# Side-chain swaps in an antibody Fv against a lipoate–protein ligase

A surface crowded with both acidic and basic side chains poses a difficult chemical problem, because a group that pairs with one residue may repel the next. This largely helical site on a lipoate–protein ligase from Thermoprotei also exposed isoleucines among its charges. The binder was an antibody Fv.

Target sequence, possibly a single domain: MNNSIKKSITHRVPGGKTLKIDAEFKDDVIVDIVISGDFFAYPEEGIEMLENDLKGKTINEAIRIIDDYRDKIELLGISLDNIKNLLIEIFRGES

Starting heavy and light chains: VH: EVQLQQSGAELVRPGASVKLSCTASGFSITDRAIHWVKQRPEQGLEWIGRILASLGVARYAPKFQDKATITADTSSNTAYLQLSSLTSEDTAVYYCTRRVNVLLDIKDYWGQGTTLTVSS VL: DIQMTQTTSSLSASLGDRVTISCRASQDLYEMLNWYQQKPDGTVKLLIYYADNLESGVPSRFSGSGSGTDYSLTISNLEQEDIATYFCQQSFSEPETFGGGTKVEIK

Co-folded model of the target and the binder:
Amino acid sequence: MNNSIKKSITHRVPGGKTLKIDAEFKDDVIVDIVISGDFFAYPEEGIEMLENDLKGKTINEAIRIIDDYRDKIELLGISLDNIKNLLIEIFRGES
Amino acid sequence: EVQLQQSGAELVRPGASVKLSCTASGFSITDRAIHWVKQRPEQGLEWIGRILASLGVARYAPKFQDKATITADTSSNTAYLQLSSLTSEDTAVYYCTRRVNVLLDIKDYWGQGTTLTVSS
Amino acid sequence: DIQMTQTTSSLSASLGDRVTISCRASQDLYEMLNWYQQKPDGTVKLLIYYADNLESGVPSRFSGSGSGTDYSLTISNLEQEDIATYFCQQSFSEPETFGGGTKVEIK
């Protein structure tokens, strides 16, 4: 029953900030996800809240949730669009 | 009960600045982003930017970065759009909006629009 | 910026007709596509969000469909009050962008 796939991707945003996504997928569903890097989030717990909301979601549901977070958090050094695009990239496979 | 009431029509000369207002009722602007949208005659709709009043942070479309300033006054529940160095290209109807947000169970609302005319 | 194209700028139809309005994006939107109605007096209302979800209070004769780069708004039974311009809008990437609009008139 080991049909999940673990993937990791790191992106350096212009201006020196790093965004890393570690995700485990089962088909198109996010089983687990860690979003990390040397960026700042306000409120401080905002990324942890996002990670929790993305668990159990399909990639399309995840994209909608990330977009809805534009009313919940502000990011310095990266954007929600950066997270959205990197999650899509990691899901589609390595380049 | 939710309303976004915008200030009245403006007629201004080129080179001036203008500040348009958008007052919310039925909800607090500290709880929701307020967006601004431009519509020119015979043109489509263009997103200018939005503000999170609780954080005092605004974001802008690149083409409006040097034209627009979005602010908010939480005590009066009012968002503002300031436009500088006005030209004829700024003649438009300007809307403030609150956008749908499924996660937060927020419904979309648009103000009635403010007509700005820039004429010499 | 994501380009949004509504090829049909205006159309005329009879009362009771089924009307379909098309919208195409320059890249995959992952269904982050909304439809707005603007009445002749300038009043703007959201009809459809996330490609196919009907906004509260919008008549059920409106529906949305599509995925990827191609989306449609359908009015199943055109009524007089549906005289308006209809805009698609993507919310996938900032800056959000709108289609050029499709004006619907009654014959």

All structures and changes in binding came from a computational model that assessed predicted interfaces, and none was measured. Numbering ran sequentially along each chain, without an antibody scheme.

Initially, the heavy chain lay against target Asp68, Asp71 and Glu74, while the light chain covered target Ile63, Arg64, Lys84 and Ile88. Each trial was built on and compared with the baseline, the best design up to that point.

## The CDR3 loops and light CDR-L2

Trial 1 combined heavy p.Asp105Thr with light p.Asn53Asp, which would probably improve binding. Heavy position 105, in CDR-H3, had no lasting contact before or after. In CDR-L2, light Asn53 had grazed target Arg64, but the aspartate made no stable contact, and light Tyr50 lost its hydrogen bond to target Asp68. The contacts did not explain the gain. Both swaps entered the baseline.

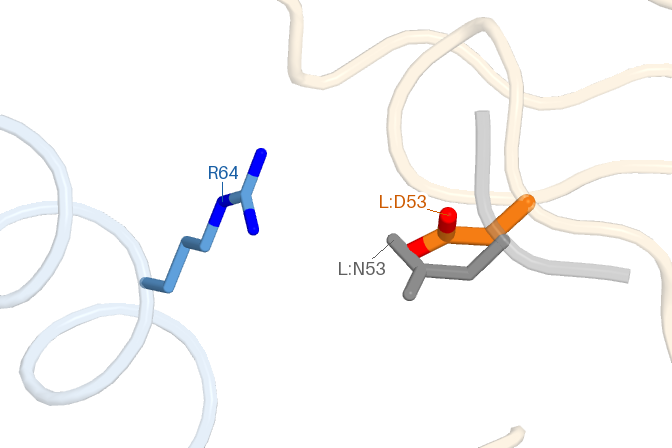
Light p.Asn53Asp is shown near target Arg64, with the old side chain gray, the new one orange and target residues blue. The close-ups each come from a single predicted structure, whose polar contacts are dashed; only those that persist from model to model count as bonds in the text.

In trial 2, heavy p.Asn101Arg together with light p.Phe92Lys was predicted to disfavor binding. Heavy Asn101 had rested against target Asp68; the arginine kept a hydrogen bond to that residue but approached the positive target Arg70. In CDR-L3, light Phe92 had lain against target Ile63, Lys84 and Ile88, whereas lysine retained only a backbone hydrogen bond to Lys84. Repulsion, lost hydrophobic cover or both may have been responsible. Neither swap was kept.

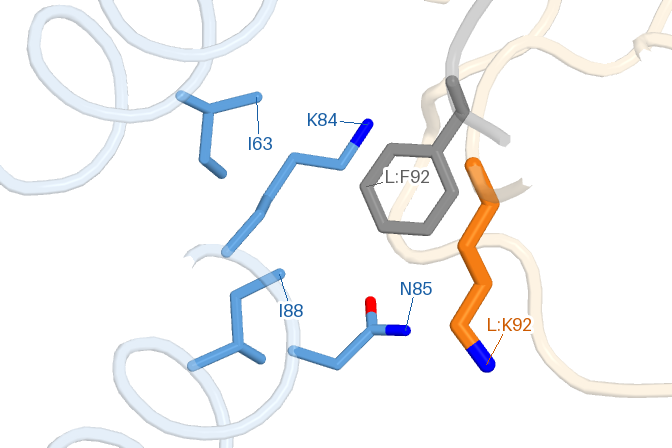
Light p.Phe92Lys is shown with target Ile63, Lys84, Asn85 and Ile88.

Carrying light p.Ser93Glu, the trial 3 binder was predicted to bind worse than the baseline. The serine had hydrogen-bonded to target Asp81, while glutamate only brushed target Arg70, Asp81 and Asn85. Neighboring light Glu94 also came near Asp81. Exchanging a hydroxyl for a carboxylate probably crowded negative charge there, and the serine stayed.

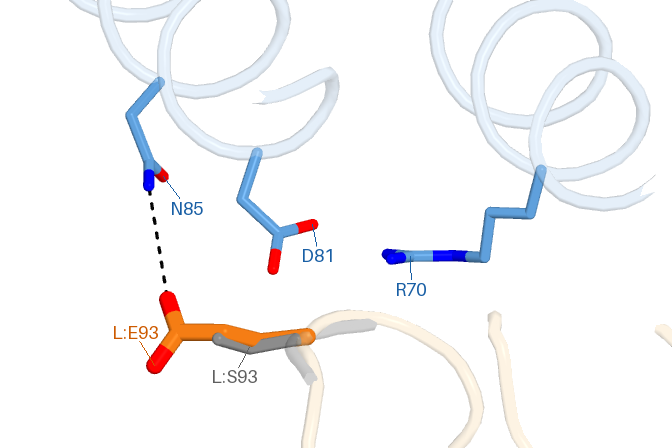
Light p.Ser93Glu is shown with target Arg70, Asp81 and Asn85.

## Light CDR-L1 and the patch around target Ile63

In trial 4, there was reason to expect that light p.Tyr30Phe with light p.Met32Trp made binding far weaker. Light Tyr30 had covered target Ile63 and Ile88, and light Met32 had fitted against target Ile63, Arg64 and Asp67. The variant could not be placed reliably on the target, so its contacts were unknown. The bulky indole may not have fitted, although the missing tyrosine hydroxyl could also have mattered. The pair was discarded.

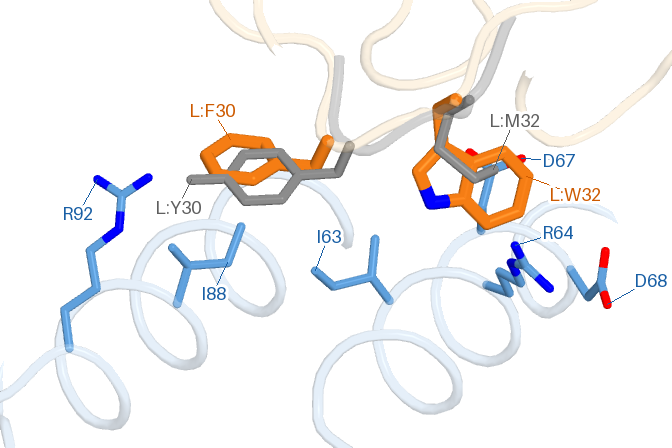
Light p.Tyr30Phe and p.Met32Trp are shown with target Ile63, Arg64, Asp67, Asp68, Ile88 and Arg92.

Given light p.Met32Phe alone, the trial 5 variant was expected to roughly equal the baseline in binding. Phenylalanine met the same target residues as methionine. Light Asp53 gained a salt bridge to target Arg64, and light Phe92 traded contact with target Ile63 for Asn85. Position 32 apparently had room for a single ring but drew no benefit from it, so methionine remained.

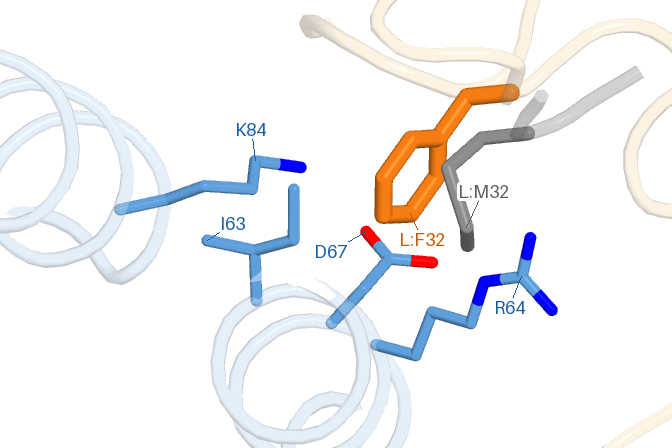
Light p.Met32Phe is shown with target Ile63, Arg64, Asp67 and Lys84.

## The acidic stretch from target Asp67 to Glu74

Trial 6 introduced heavy p.Arg99Lys and light p.Glu31Asp, and binding would probably be improved. Heavy Arg99, in CDR-H3, had made no persistent contact, and lysine just reached target Asp71. Light position 31 engaged nothing steadily in either the baseline or the variant. Heavy Leu52 gained contact with target Ile73, while heavy Asn101 and Leu103 lost hydrogen bonds to target Asp68. These mixed changes gave no clear explanation, and both charge-conserving swaps were carried forward.

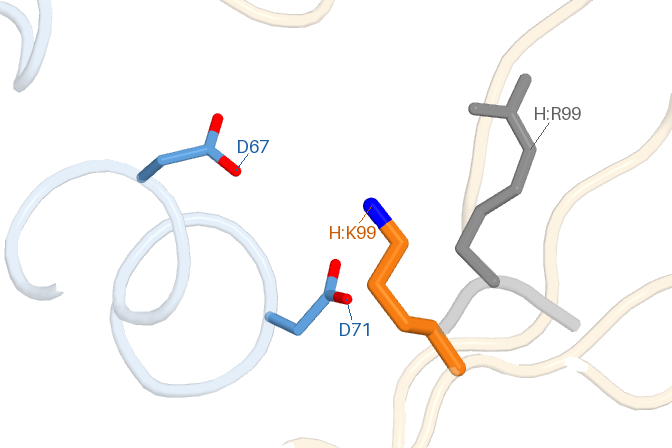
Heavy p.Arg99Lys is shown with target Asp67 and Asp71.

In trial 7, light p.Glu96Arg in CDR-L3 was predicted to favor binding. The glutamate had lacked a stable partner. Arginine formed a salt bridge with target Asp71 despite lying near target Arg70, and heavy Lys99 now paired with target Asp67. Removing a negative charge from beside these aspartates may have mattered as much as adding a positive one. The swap joined the baseline.

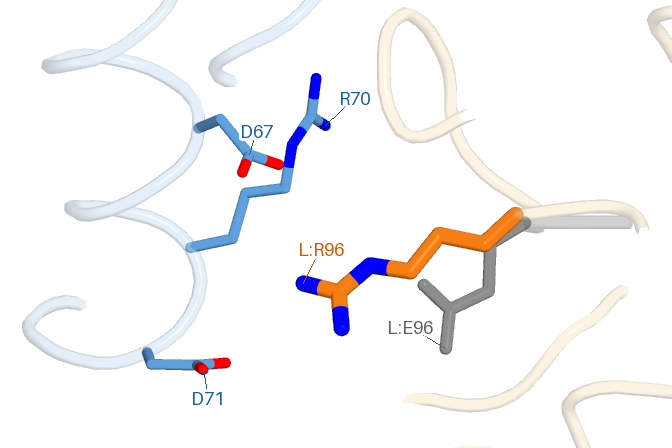
Light p.Glu96Arg is shown with target Asp67, Arg70 and Asp71.

With heavy p.Arg50Gly in CDR-H2, the trial 8 binder was modelled to bind much like the baseline. Glycine gave up the arginine's salt bridge to target Glu74 and its hydrogen bond to the target Arg70 backbone. Heavy Arg59 also released Glu74, and heavy Leu55 left target Tyr42, while heavy Leu104 reached target Ile65. The Glu74 pairings may have contributed little, as is common for salt bridges that compete with water. The arginine was retained.

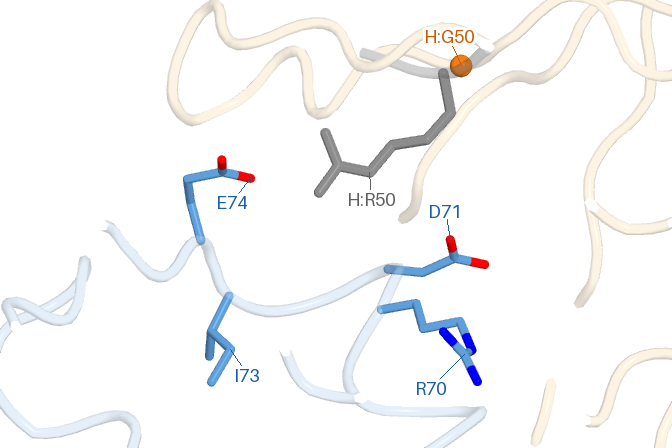
Heavy p.Arg50Gly is shown with target Arg70, Asp71, Ile73 and Glu74.

In trial 9, heavy p.His35Thr with light p.Ser91Leu was expected to make binding weaker. Heavy His35, in CDR-H1, had leaned on target Asp71 and hydrogen-bonded to it; the shorter threonine did neither. Light position 91 only skimmed target Asp67 and Arg70 as either serine or leucine. Loss of the histidine was the more visible cause, although the swaps were not separated. The baseline stood.

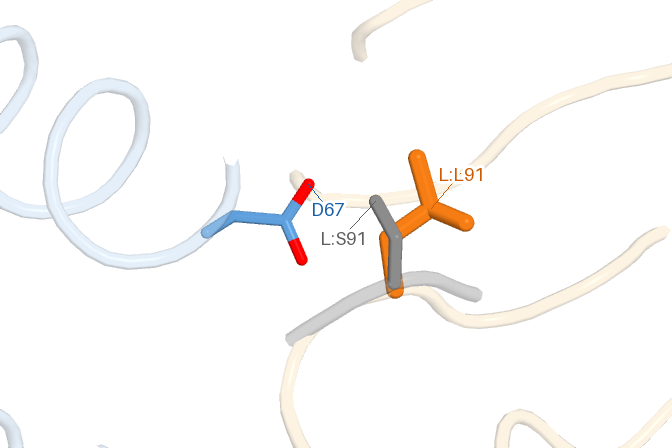
Light p.Ser91Leu is shown with target Asp67.

Given heavy p.His35Val and heavy p.Asn101Asp, the trial 10 variant was expected to fall short of the baseline in binding. Valine lost the histidine's hold on target Asp71, and aspartate lost the asparagine's contact with target Asp68, plausibly through repulsion. New interactions, including a salt bridge from light Glu94 to target Arg70, apparently did not compensate. Both swaps were dropped.

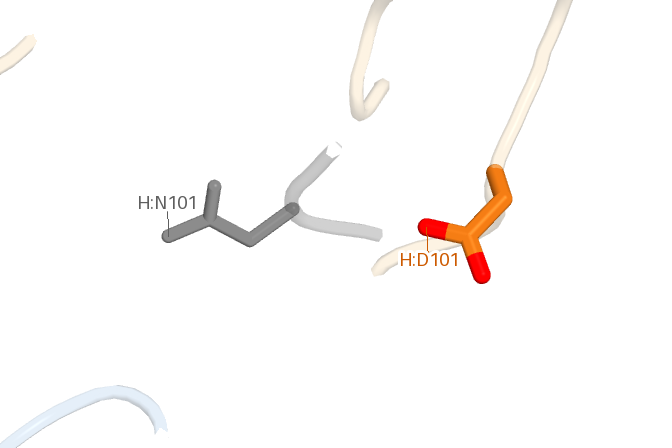
Heavy p.Asn101Asp is shown with the old binder laid onto the new pose and no target residue close enough to draw.

## Light CDR-L1, CDR-L3 and the heavy loops around target Asp71

Trial 11 paired light p.Tyr30Arg with light p.Ser91Asn, which would probably compromise binding severely. Unlike tyrosine, the arginine touched target Ile88 without covering Ile63, and it lay near the positive target Arg92. Light Asn91 replaced the serine's glancing contacts with a backbone hydrogen bond to target Arg70. A charged chain probably suited the isoleucine patch less well than a ring, though neither swap was isolated. The pair was not adopted.

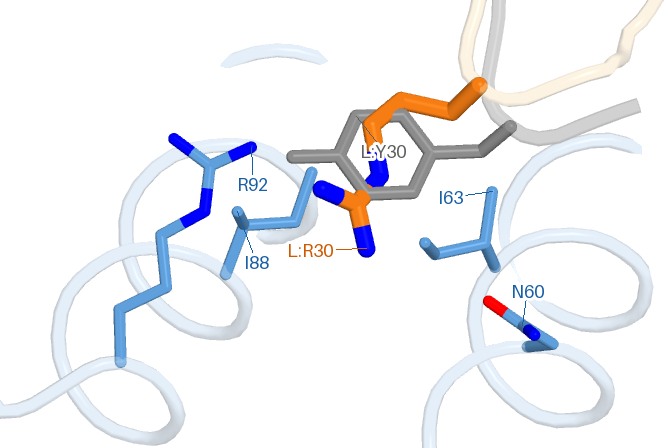
Light p.Tyr30Arg is shown with target Asn60, Ile63, Ile88 and Arg92.

In trial 12, heavy p.Ala33Pro with heavy p.Lys99Leu was predicted to strongly disfavor binding. Proline, in CDR-H1, touched target Asp71 as alanine had, but leucine could not replace the lysine's salt bridge to target Asp67. Heavy His35 lost its hydrogen bond to Asp71, and heavy Leu52 drew away from the same residue. The missing positive charge, a backbone constrained by proline or both could have accounted for this. The baseline was unchanged.

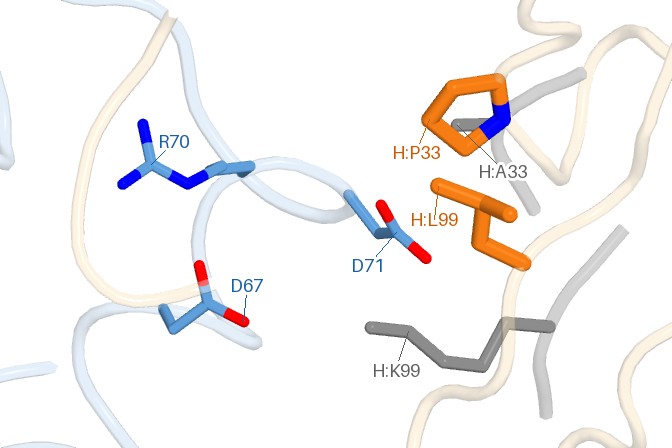
Heavy p.Ala33Pro and p.Lys99Leu are shown with target Asp67, Arg70 and Asp71.

Carrying heavy p.His35Leu and heavy p.Leu52Ala, the trial 13 binder was computed to bind worse than the baseline. Leucine at position 35 made no lasting contact with target Asp71, and alanine in CDR-H2 kept Asp71 but no longer reached target Ile73. Light Arg96 lost its pairing with Asp71, while heavy Arg32 formed salt bridges to target Asp68 and Asp71. The result again suggested a role for the histidine, although the shortened leucine may have contributed. Neither swap was retained.

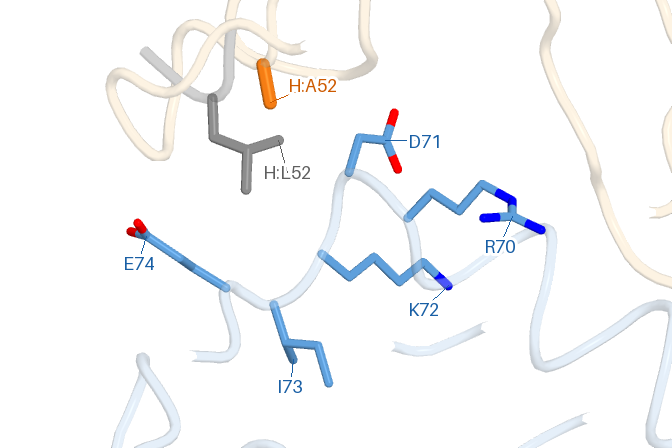
Heavy p.Leu52Ala is shown with target Arg70, Asp71, Lys72, Ile73 and Glu74.

In trial 14, there was reason to expect that heavy p.Arg59Phe with light p.Tyr30Arg made binding much weaker. Phenylalanine, in CDR-H2, forfeited the salt bridge to target Glu74. Light Arg30 touched both target Ile63 and Ile88 this time and hydrogen-bonded to target Asn60, but the binder shifted, and heavy His35 lost its hydrogen bond to target Asp71. Because the Glu74 pairings had seemed dispensable in trial 8, replacing the tyrosine was the likelier cause. The pair was set aside.

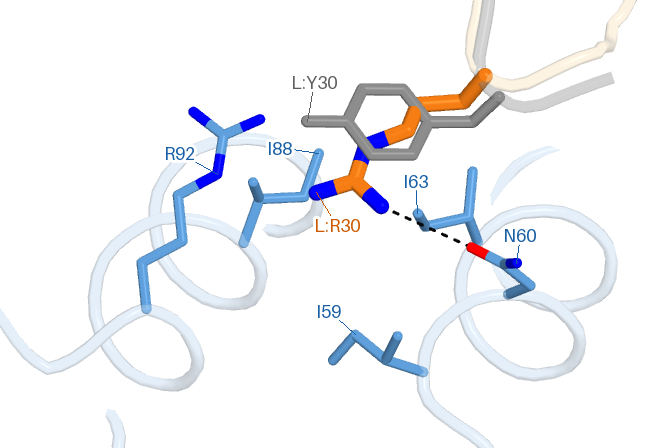
Light p.Tyr30Arg is shown with target Ile59, Asn60, Ile63, Ile88 and Arg92.

Given light p.Phe92Tyr, the trial 15 variant was expected to bind less well than the baseline. Tyrosine preserved the packing against target Ile63, Lys84 and Ile88 and the backbone hydrogen bonds to target Arg70 and Lys84. The contacts therefore offered no explanation, though an unpaired hydroxyl might be costly in a hydrophobic setting. Phenylalanine stayed.

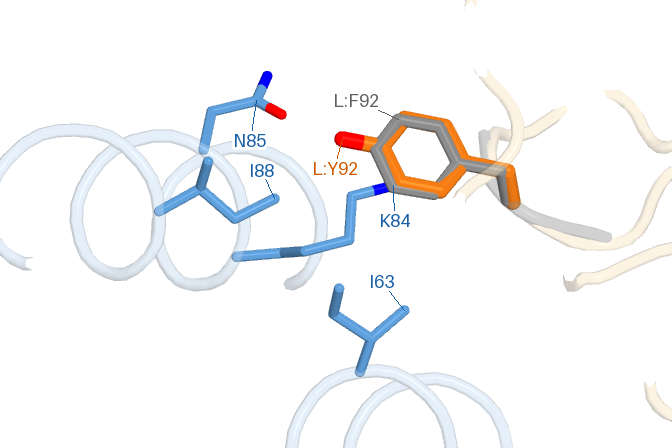
Light p.Phe92Tyr is shown with target Ile63, Lys84, Asn85 and Ile88.

Trial 16 combined light p.Asp31Glu with light p.Arg96Gln, which would probably leave binding about the same. Position 31 remained without a stable partner. Glutamine lost the salt bridge to target Asp71 but also removed a positive charge from beside target Arg70. Unless the swaps offset each other, this suggested that the gain in trial 7 owed more to removing glutamate than to the salt bridge. The baseline was kept.

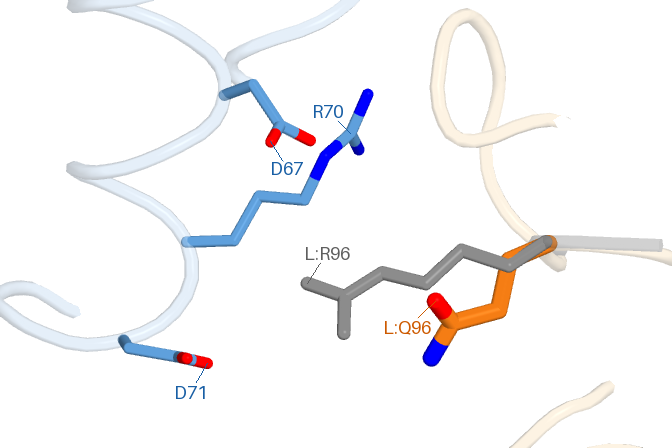
Light p.Arg96Gln is shown with target Asp67, Arg70 and Asp71.

## The assembled interface

The best design overall was that of trial 7, carrying heavy p.Arg99Lys and p.Asp105Thr with light p.Glu31Asp, p.Asn53Asp and p.Glu96Arg. Its interface was modelled with confidence, and it was predicted to bind far better than the starting Fv.

Best design: VH: EVQLQQSGAELVRPGASVKLSCTASGFSITDRAIHWVKQRPEQGLEWIGRILASLGVARYAPKFQDKATITADTSSNTAYLQLSSLTSEDTAVYYCTRKVNVLLTIKDYWGQGTTLTVSS VL: DIQMTQTTSSLSASLGDRVTISCRASQDLYDMLNWYQQKPDGTVKLLIYYADDLESGVPSRFSGSGSGTDYSLTISNLEQEDIATYFCQQSFSEPRTFGGGTKVEIK

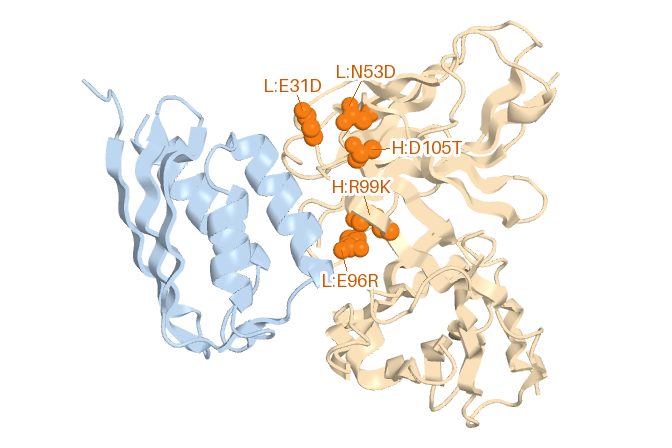
The whole final complex is shown with the target pale blue, the binder pale orange and side chains that differ from the start as orange spheres.

## What the predictions favored

Around target Ile63 and Ile88, the predictions favored uncharged aromatic cover from light Tyr30 and Phe92, with methionine or phenylalanine at light 32. Even tyrosine at light 92 was disfavored. Variants containing light Arg30, Lys92 or Trp32 also fared badly, although each carried a second swap. Near target Asp81, light 93 was better served by serine than glutamate.

Facing target Asp67, Asp68 and Asp71, the predictions favored hydrogen-bond donors and well-placed positive charge: histidine at heavy 35, lysine at heavy 99, neutral asparagine at heavy 101, and arginine or probably glutamine at light 96. The evidence for the heavy positions came only from paired swaps, while the salt bridges to target Glu74 appeared to matter less. The main things to avoid were carboxylates directed at the target's aspartates, charged side chains over its isoleucines, and loss of the histidine beside target Asp71.